# A nanobody against small ribosomal subunit protein bS20

Target, bS20 from unclassified Planctomycetota: MPHTRSAKKRHRQNVRRRARNKPVKTHLKTRVKKFNAAIAAGDAEQAKKQQLLLQKSFDRAVGRRIIHRNQARRKKSAAGLKLNKLLRADAGT

Starting nanobody (numbered sequentially, like the target): EVQLVESGGGLVQAGGSLRLSCVASGIVFGLDILAWYRQPPGNERDWVATILDGEPYYADSVKGRFTVSRDNAKNTLYLQMNSLEPEDTATYYCWDKDNGIWGQGTLVTVSS

Modelled complex:
């Protein structure tokens, strides 16, 4: 399997794809960080706002095939659990 | 059931340091979120710092001066307070967000 025209094309496509996807993946990490910061501060209103933004960003990334839907589902589910814990604690205080 | 006991409070001069401890006892399943709050005299409780899934988060007023950490082997949450200012004077509380439990509090007084 020497260096073929098809192998060179695949390499160029992979470089372009990584460059396209990296800013989106960085944005997803930022959404998770902002959501976790709101949870950590106990700020229920900000946490609700950031959860919605997180869900939107992950769903868009799945639709663009930048991340797998199973990864997005796990991240959204983990966020929902943290928000439910915050809302339960607020009701008790 | 979890119980939280804070210690390490006292009188310290401005610019000084203190280390607070919060010992958690009992059955601690799902203990993912532990926090420090403080209540200055005559004011409401303010958030200070949180460990969330092993990661620290800080209020802007204490960032760079305070460090929160956790020793899972001792079930202890720590707050290292450096460069203390009179505005840091408060009763400091440990909070277990997962179980909705507060500690009794430890008083920190920072003199000028």
């Amino acid at each position: 399997m020497p260096h073929t025209r098809s192998a060179k094309k695949r390499h160029r496509q992979n470089v372009r794809r990584r460059a396209r996807n990296k800013p989106v993946k960085t944005h997803l990490k930022t959404r998770v960080k902002k959501f976790n910061a709101a949870i950590a501060a106990g700020d229920a209103e900000q946490a609700k706002k950031q959860q919605l933004l997180l869900q939107k960003s992950f769903d868009r990334a799945v639709g663009r095939r930048i991340i797998h839907r199973n990864q997005a589902r796990r991240k959204k589910s983990a966020a929902g659990l943290k928000l439910n814990k915050l809302l339960r604690a607020d009701a008790g205080t | 059931e979890v119980q939280l006991v804070e210690s390490g409070g006292g009188l310290v001069q401005a610019g000084g340091s203190l280390r607070l401890s919060c010992v958690a006892s009992g059955i601690v399943f799902g203990l993912d979120i532990l926090a420090w709050y403080r209540q200055p005299p005559g004011n409401e409780r303010d958030w200070v710092a949180t460990i969330l899934d092993g990661e620290p988060y800080y209020a802007d007023s204490v960032k760079g001066r305070f460090t929160v950490s956790r020793d899972n082997a001792k079930n202890t949450l720590y707050l290292q307070m450096n460069s203390l200012e009179p505005e840091d004077t408060a009763t400091y509380y440990c909070w277990d967000k997962d179980n909705g439990i507060w500690g009794q509090g430890t008083l920190v007084t920072v003199s000028s």

All structures and effects described here come from computational prediction, and none has been measured.

## CDR2 and the target's lysines

In this model, Ile33Leu/Asp53Lys/Tyr57Arg appears to leave the binder far worse at binding than the starting design, which serves as the template until a candidate surpasses it. In the template, Ile33 grazes target Ile39, Asp53 forms a salt bridge with target Lys82, and Tyr57 lies against target Asn36, Ala37 and Ala40. The candidate has no reliable pose. Added positive charge plausibly suits this lysine-rich surface poorly, although the substitutions cannot be judged separately.

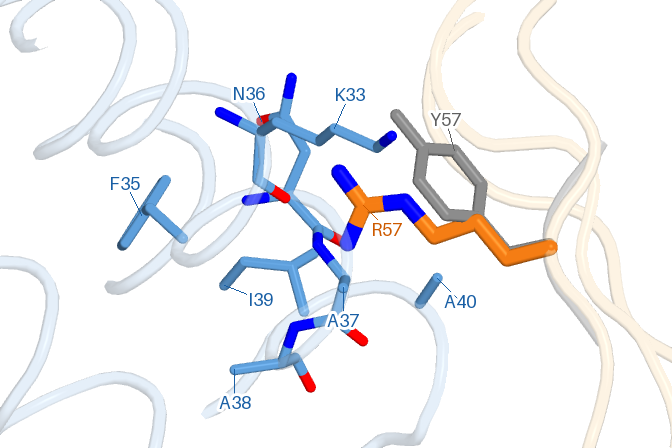
Tyr57Arg laid onto the template's pose near target Asn36, Ala37 and Ala40, with the old side chain gray, the new one orange and target residues blue. In every panel, a dashed line is a polar contact in that particular model; some don't hold up in repeat predictions, and the text doesn't count them.

When introduced into this binder, Leu52Ile is predicted to impair binding. Leu52 rests against target Asn36, Ile39 and Lys82, whereas the isoleucine candidate cannot be placed with confidence. Branching closer to the backbone may alter the fit in this template.

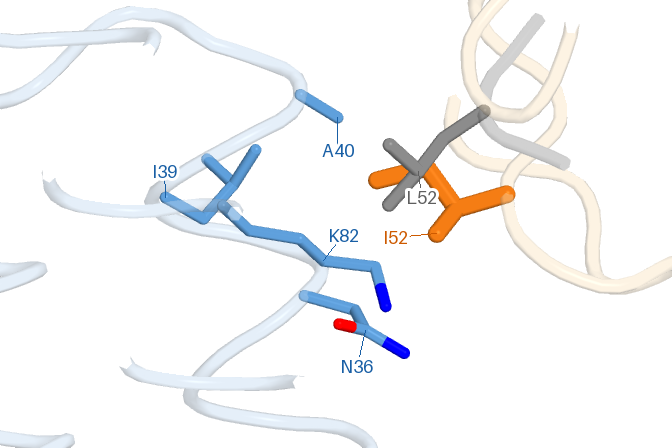
Leu52Ile with target Asn36, Ile39, Ala40 and Lys82.

Introduced into the template, Asp53Met produces a predicted loss in binding. Methionine cannot reproduce the aspartate's salt bridge with target Lys82, and the pose becomes uncertain, suggesting that this charge pair helps to position CDR2.

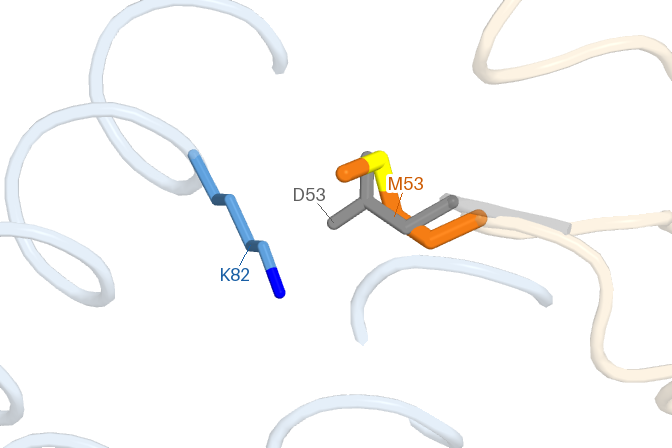
Asp53Met beside target Lys82.

Asp32Arg/Leu52Ile/Asp98Ser appears to leave the modelled binder much weaker. Both aspartates pair with target Lys85 in the template, and the Asp98 backbone also hydrogen-bonds to target Arg88. No dependable pose remains. Removing both acids and placing arginine near the lysine probably adds to the cost of Leu52Ile.

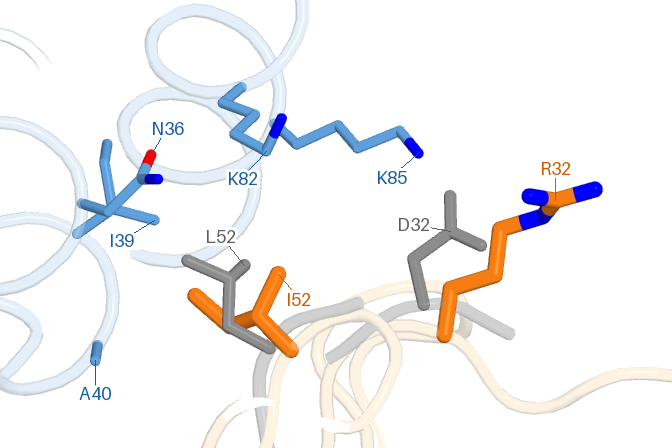
Leu52Ile and Asp32Arg laid onto the template's pose, with target Asn36, Ile39, Ala40, Lys82 and Lys85.

## CDR1 and the neighboring CDR2 contacts

Val28Ile/Phe29Ser/Gly30Asn has essentially no effect on predicted binding, and the template is kept. None of these CDR1 positions touches the target consistently before or after substitution, which may explain why even the loss of an aromatic ring is tolerated.

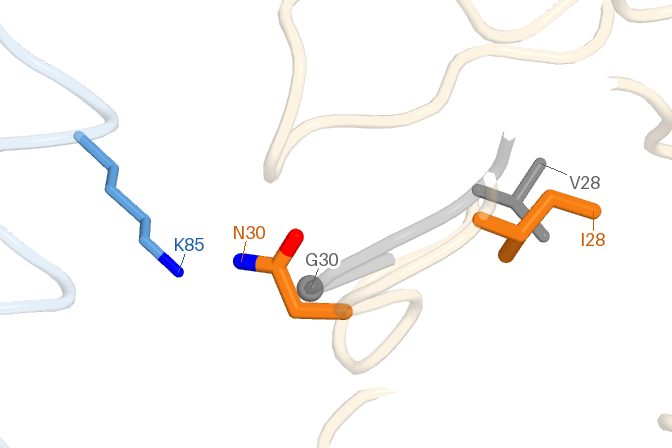
Gly30Asn and Val28Ile, shown with target Lys85.

Gly30Ser/Thr50Ser/Asp53Asn produces a large computed loss in binding, with no trustworthy pose. Gly30 has no lasting contact, but Thr50 packs against target Ala40 and hydrogen-bonds to its backbone. Serine keeps the hydroxyl while losing a methyl group, and asparagine removes the charge that pairs Asp53 with target Lys82. Either change could contribute.

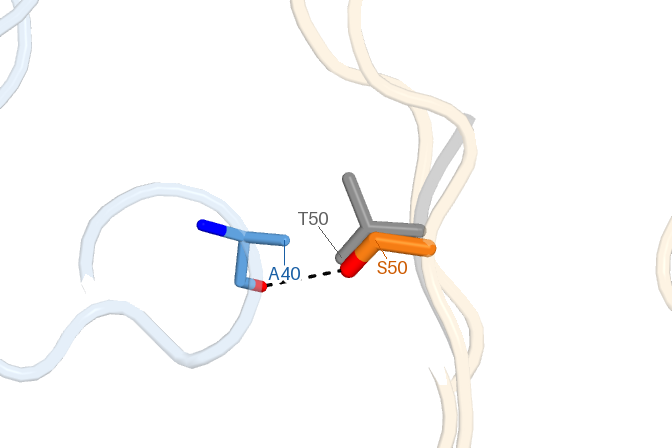
Thr50Ser beside target Ala40.

In this model, Asp32Asn appears to make the binder better at binding, and the candidate becomes the template. Asp32 forms a salt bridge with target Lys85, whereas Asn32 makes no persistent contact, so the contacts do not explain the gain. The bridge may be redundant because binder Asp98 engages the same lysine.

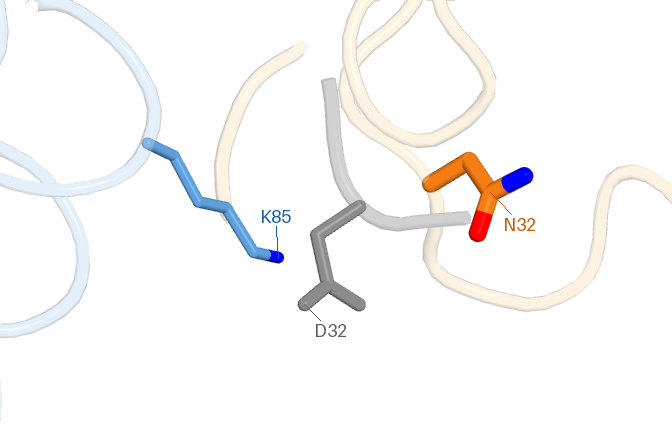
Asp32Asn beside target Lys85.

When introduced into this binder, Leu52Tyr is predicted to impair binding severely. Leu52 now sits against target Asn36, Ile39 and Ala40, and tyrosine leaves the complex without a well-defined pose. The ring is probably too large for a space so close to the target helix.

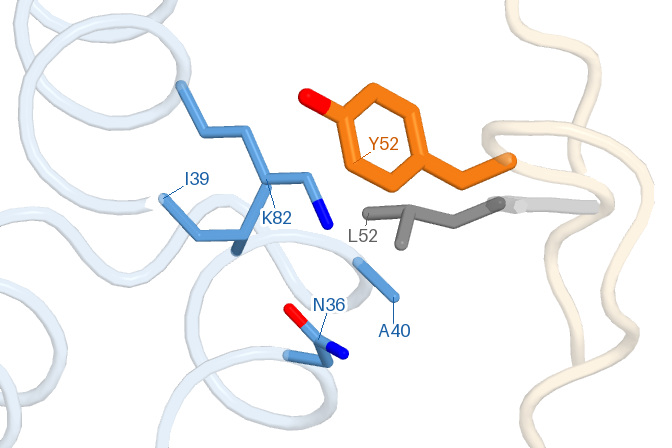
Leu52Tyr with target Asn36, Ile39, Ala40 and Lys82.

## CDR3 and the contacts around target Ile39 and Ala40

Introduced into the template, Lys97Leu produces a predicted gain in binding and is carried forward. Lys97 hydrogen-bonds to the backbone of target Ile39. Leucine gives up that bond and packs against target Lys85 and Leu86, while binder Ile33 gains contact with target Lys82. The long hydrocarbon stem of a lysine can serve as a nonpolar surface, so leucine plausibly suits this patch while also removing a positive charge from a basic neighborhood.

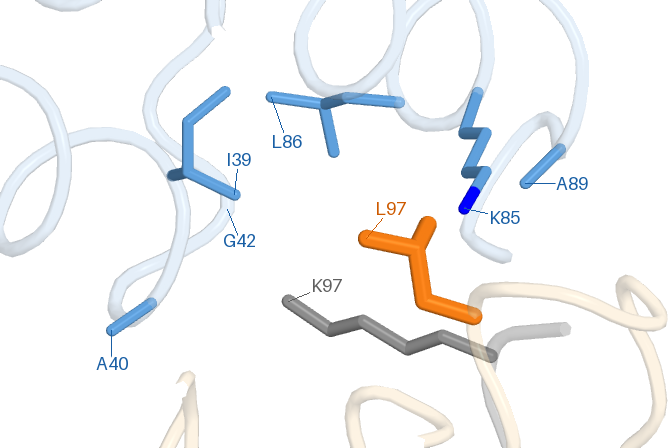
Lys97Leu with target Ile39, Ala40, Gly42, Lys85, Leu86 and Ala89.

Thr50Tyr appears to leave the binder far worse at binding in the model, and no credible pose is found. Threonine lies close enough to target Ala40 to pack against it and hydrogen-bond to its backbone. Tyrosine carries its hydroxyl much farther out, on a ring that probably cannot fit here.

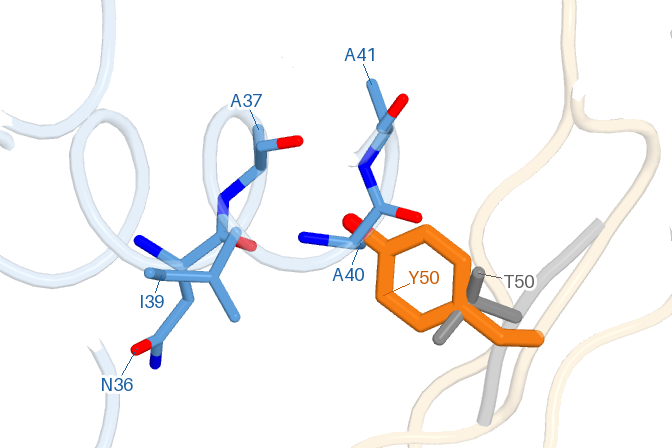
Thr50Tyr laid onto the template's pose, with target Asn36, Ala37, Ile39, Ala40 and Ala41.

Leu52Ile, introduced into the present template, has no appreciable effect on predicted binding and is not adopted. Isoleucine preserves the leucine's packing against target Asn36, Ile39 and Ala40 and also reaches Lys82. The same substitution was unfavorable before Asp32Asn and Lys97Leu, so its effect seems to depend on the surrounding binder.

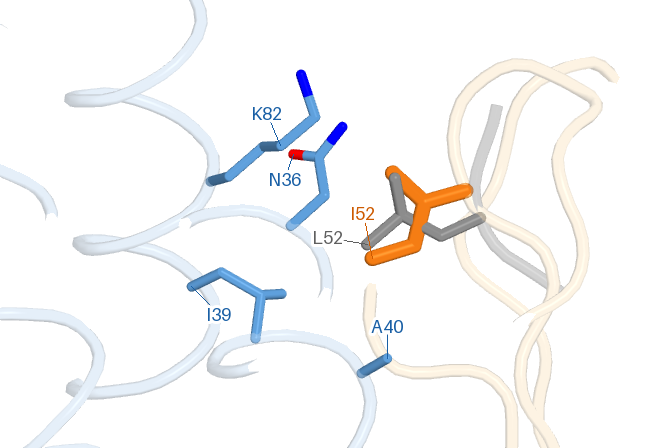
Leu52Ile among target Asn36, Ile39, Ala40 and Lys82.

Ile33Gln/Trp95Leu/Asp98Gln produces a steep loss in computed binding. In the template, Ile33 contacts target Lys82, Trp95 covers target Ala89, and Asp98 both packs and forms a salt bridge with target Lys85. The candidate has no reliable pose. It reduces nonpolar surface and removes the remaining acid at Lys85, but the share of each change is unknown.

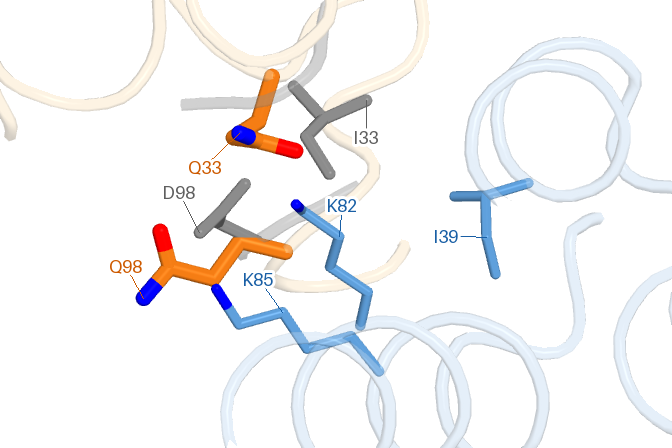
Ile33Gln and Asp98Gln laid onto the template's pose, with target Ile39, Lys82 and Lys85.

In this model, Tyr57Glu appears to leave the binder much worse at binding. The tyrosine lies across target Asn36, Ala37 and Ala40, and with glutamate the pose is unresolved. Although the target is basic, this small, uncharged patch seems to need a broad packing surface more than a negative charge.

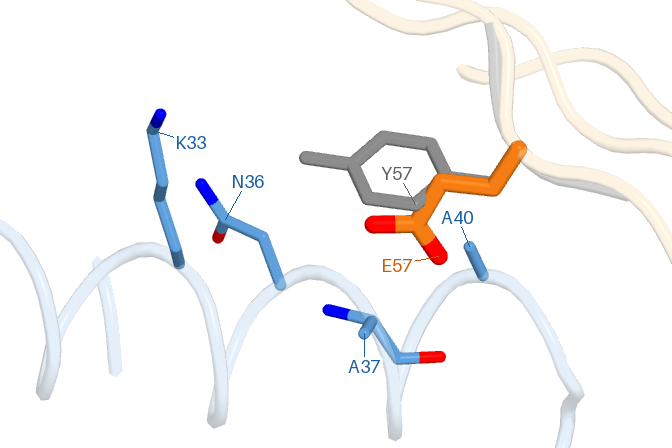
Tyr57Glu laid onto the template's pose, with target Lys33, Asn36, Ala37 and Ala40.

When introduced together, Ile33Trp/Leu52Asp/Leu97Phe is predicted to impair binding greatly. The original aliphatic side chains pack against target Lys82 (from position 33), Asn36, Ile39 and Ala40 (from 52), and Lys85 and Leu86 (from 97). The candidate cannot be placed reliably. Crowding by the rings and burial of an acid are both possible causes.

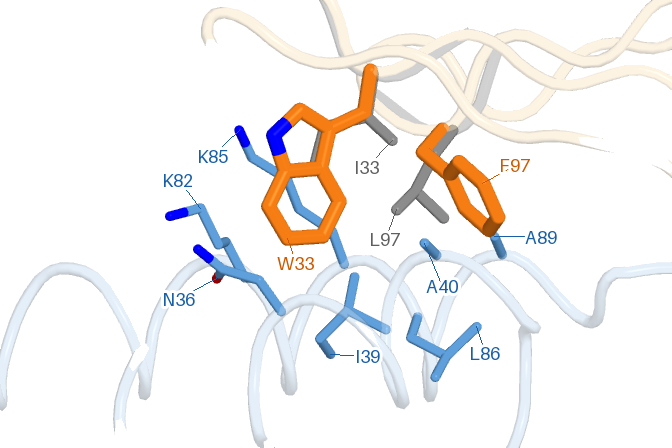
Leu97Phe and Ile33Trp laid onto the template's pose, with target residues including Ile39, Lys82, Lys85 and Leu86.

## The CDR3 edge and the CDR2 surface

Introduced into the template, Leu31Asn/Leu52Ile/Gly100Ala produces a predicted gain in binding, and all three substitutions are carried forward. Position 31 makes no sustained contact as either residue. Ile52 again adds target Lys82 to the leucine's contacts, and Ala100 brushes target Ala89, which glycine does not steadily touch. Because Leu52Ile alone is neutral in this template, the gain probably involves at least one of the other substitutions.

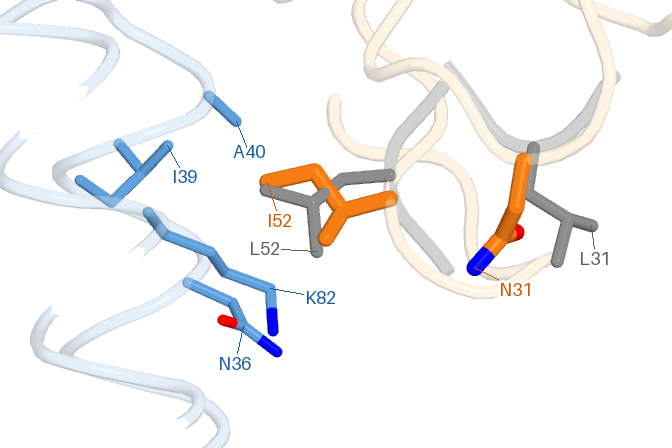
Leu52Ile and Leu31Asn, shown with target Asn36, Ile39, Ala40 and Lys82.

Ala100Trp appears to leave the modelled binder far weaker. Where alanine lightly touches target Ala89, tryptophan packs against target Arg20, and the binder adopts a different pose. The indole may be too bulky for the original arrangement, and its new contact evidently does not compensate.

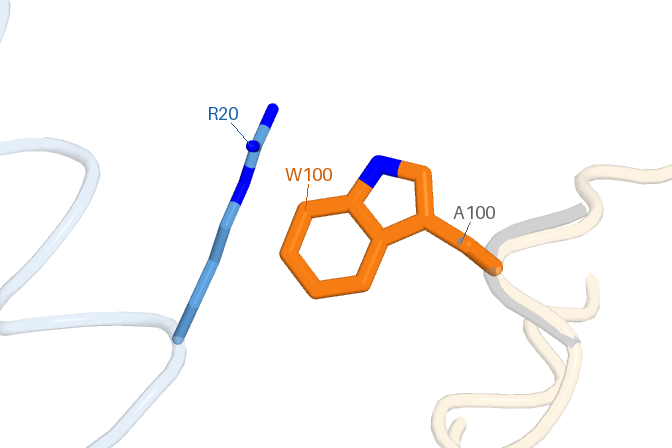
Ala100Trp near target Arg20, with the previous binder laid onto the new pose.

When introduced into this binder, Leu97Tyr sharply impairs predicted binding. Tyrosine keeps the contact with target Leu86 but loses the leucine's packing against Lys85. A compact aliphatic side chain seems to fit these residues better than a rigid ring with a polar tip.

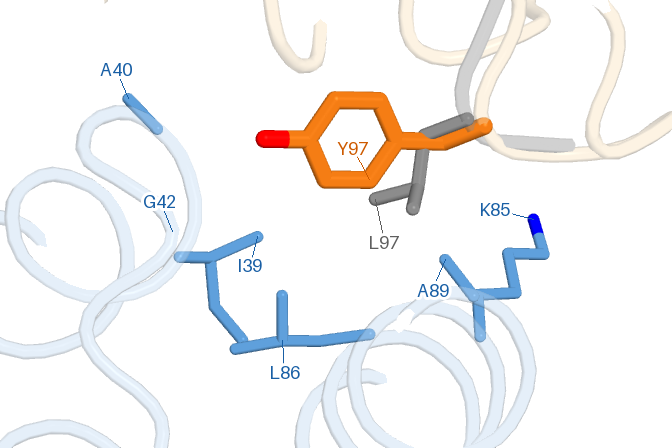
Leu97Tyr with target Ile39, Ala40, Gly42, Lys85, Leu86 and Ala89.

Tyr57Glu, introduced into the updated template, again produces a large predicted loss. Replacing the ring that covers target Asn36, Ala37 and Ala40 once more leaves no convincing pose, so the intervening substitutions do not appear to relieve the dependence on this tyrosine.

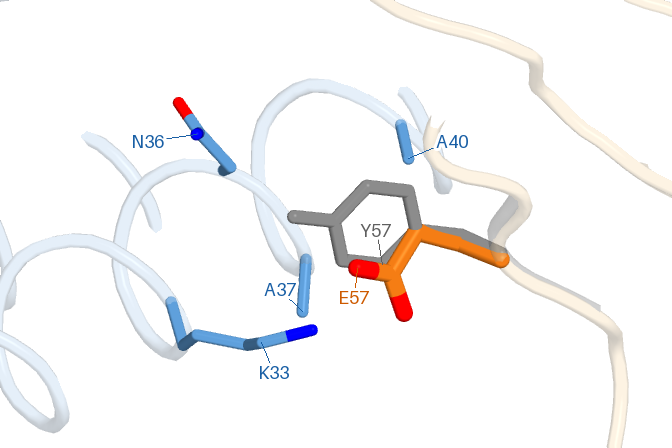
Tyr57Glu laid onto the template's pose beside target Lys33, Asn36, Ala37 and Ala40.

In this model, Tyr57Lys appears to leave the binder far worse at binding. Lysine retains contact with target Ala40 but not with Asn36 or Ala37, and binder Ile52 also loses its packing against Ala40. Since both charges fare badly at position 57, loss of the aromatic surface is the likeliest common cause.

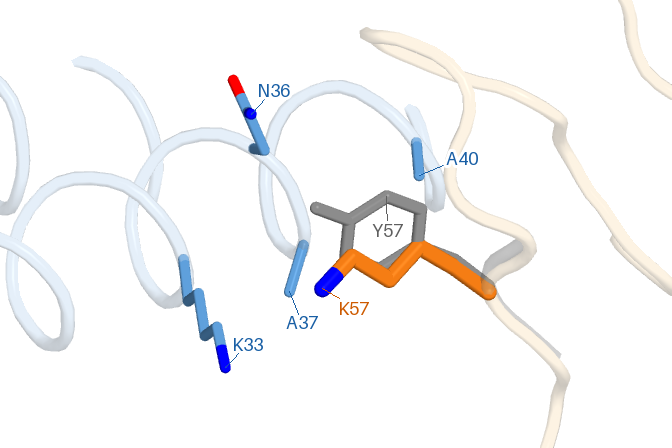
Tyr57Lys with target Lys33, Asn36, Ala37 and Ala40.

## The interface as a whole

The best design carries Leu31Asn/Asp32Asn/Leu52Ile/Lys97Leu/Gly100Ala. It has a confidently modelled interface and is predicted to bind far better than the starting nanobody.

Its sequence is: EVQLVESGGGLVQAGGSLRLSCVASGIVFGNNILAWYRQPPGNERDWVATIIDGEPYYADSVKGRFTVSRDNAKNTLYLQMNSLEPEDTATYYCWDLDNAIWGQGTLVTVSS

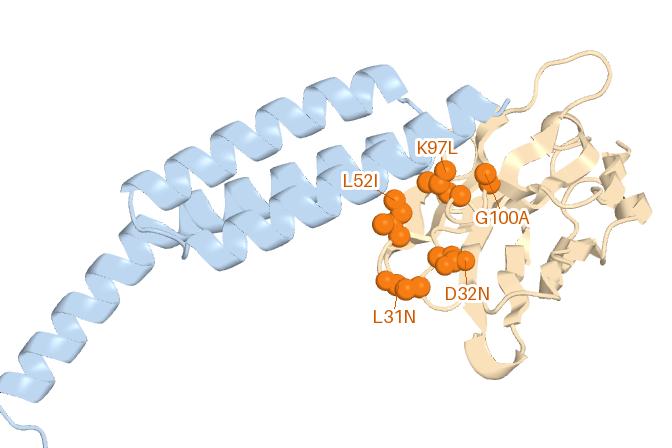
The final complex, with the target pale blue, the binder pale orange and the side chains that differ from the start as orange spheres.

The predictions favor a binder that covers the helical surface from target Asn36 to Ala41 with close-fitting, uncharged side chains. Binder Trp47 and Thr50 pack against target Ala40 and hydrogen-bond to its backbone, although Trp47 was never varied. Position 57 favors tyrosine over either charge tested, and position 52 favors a medium-sized aliphatic residue, leucine or isoleucine depending on context.

From target Lys82 to Ala89, the predictions favor nonpolar packing together with well-placed acids. Binder Leu97 lies against target Lys85 and Leu86, Ile33 against Lys82, and Trp95 against Ala89. Binder Asp53 pairs with target Lys82 and Asp98 with Lys85, while position 32 does better as neutral asparagine than as a further acid. Support for Ile33, Trp95 and Asp98 rests on their contacts and on combined substitutions only.

The predictions disfavor large rings at binder positions 50, 52, 97 and 100, a charged residue at 57, and removal of the acid at 53. Positions 28 to 30, which make no steady contact, appear more open to change.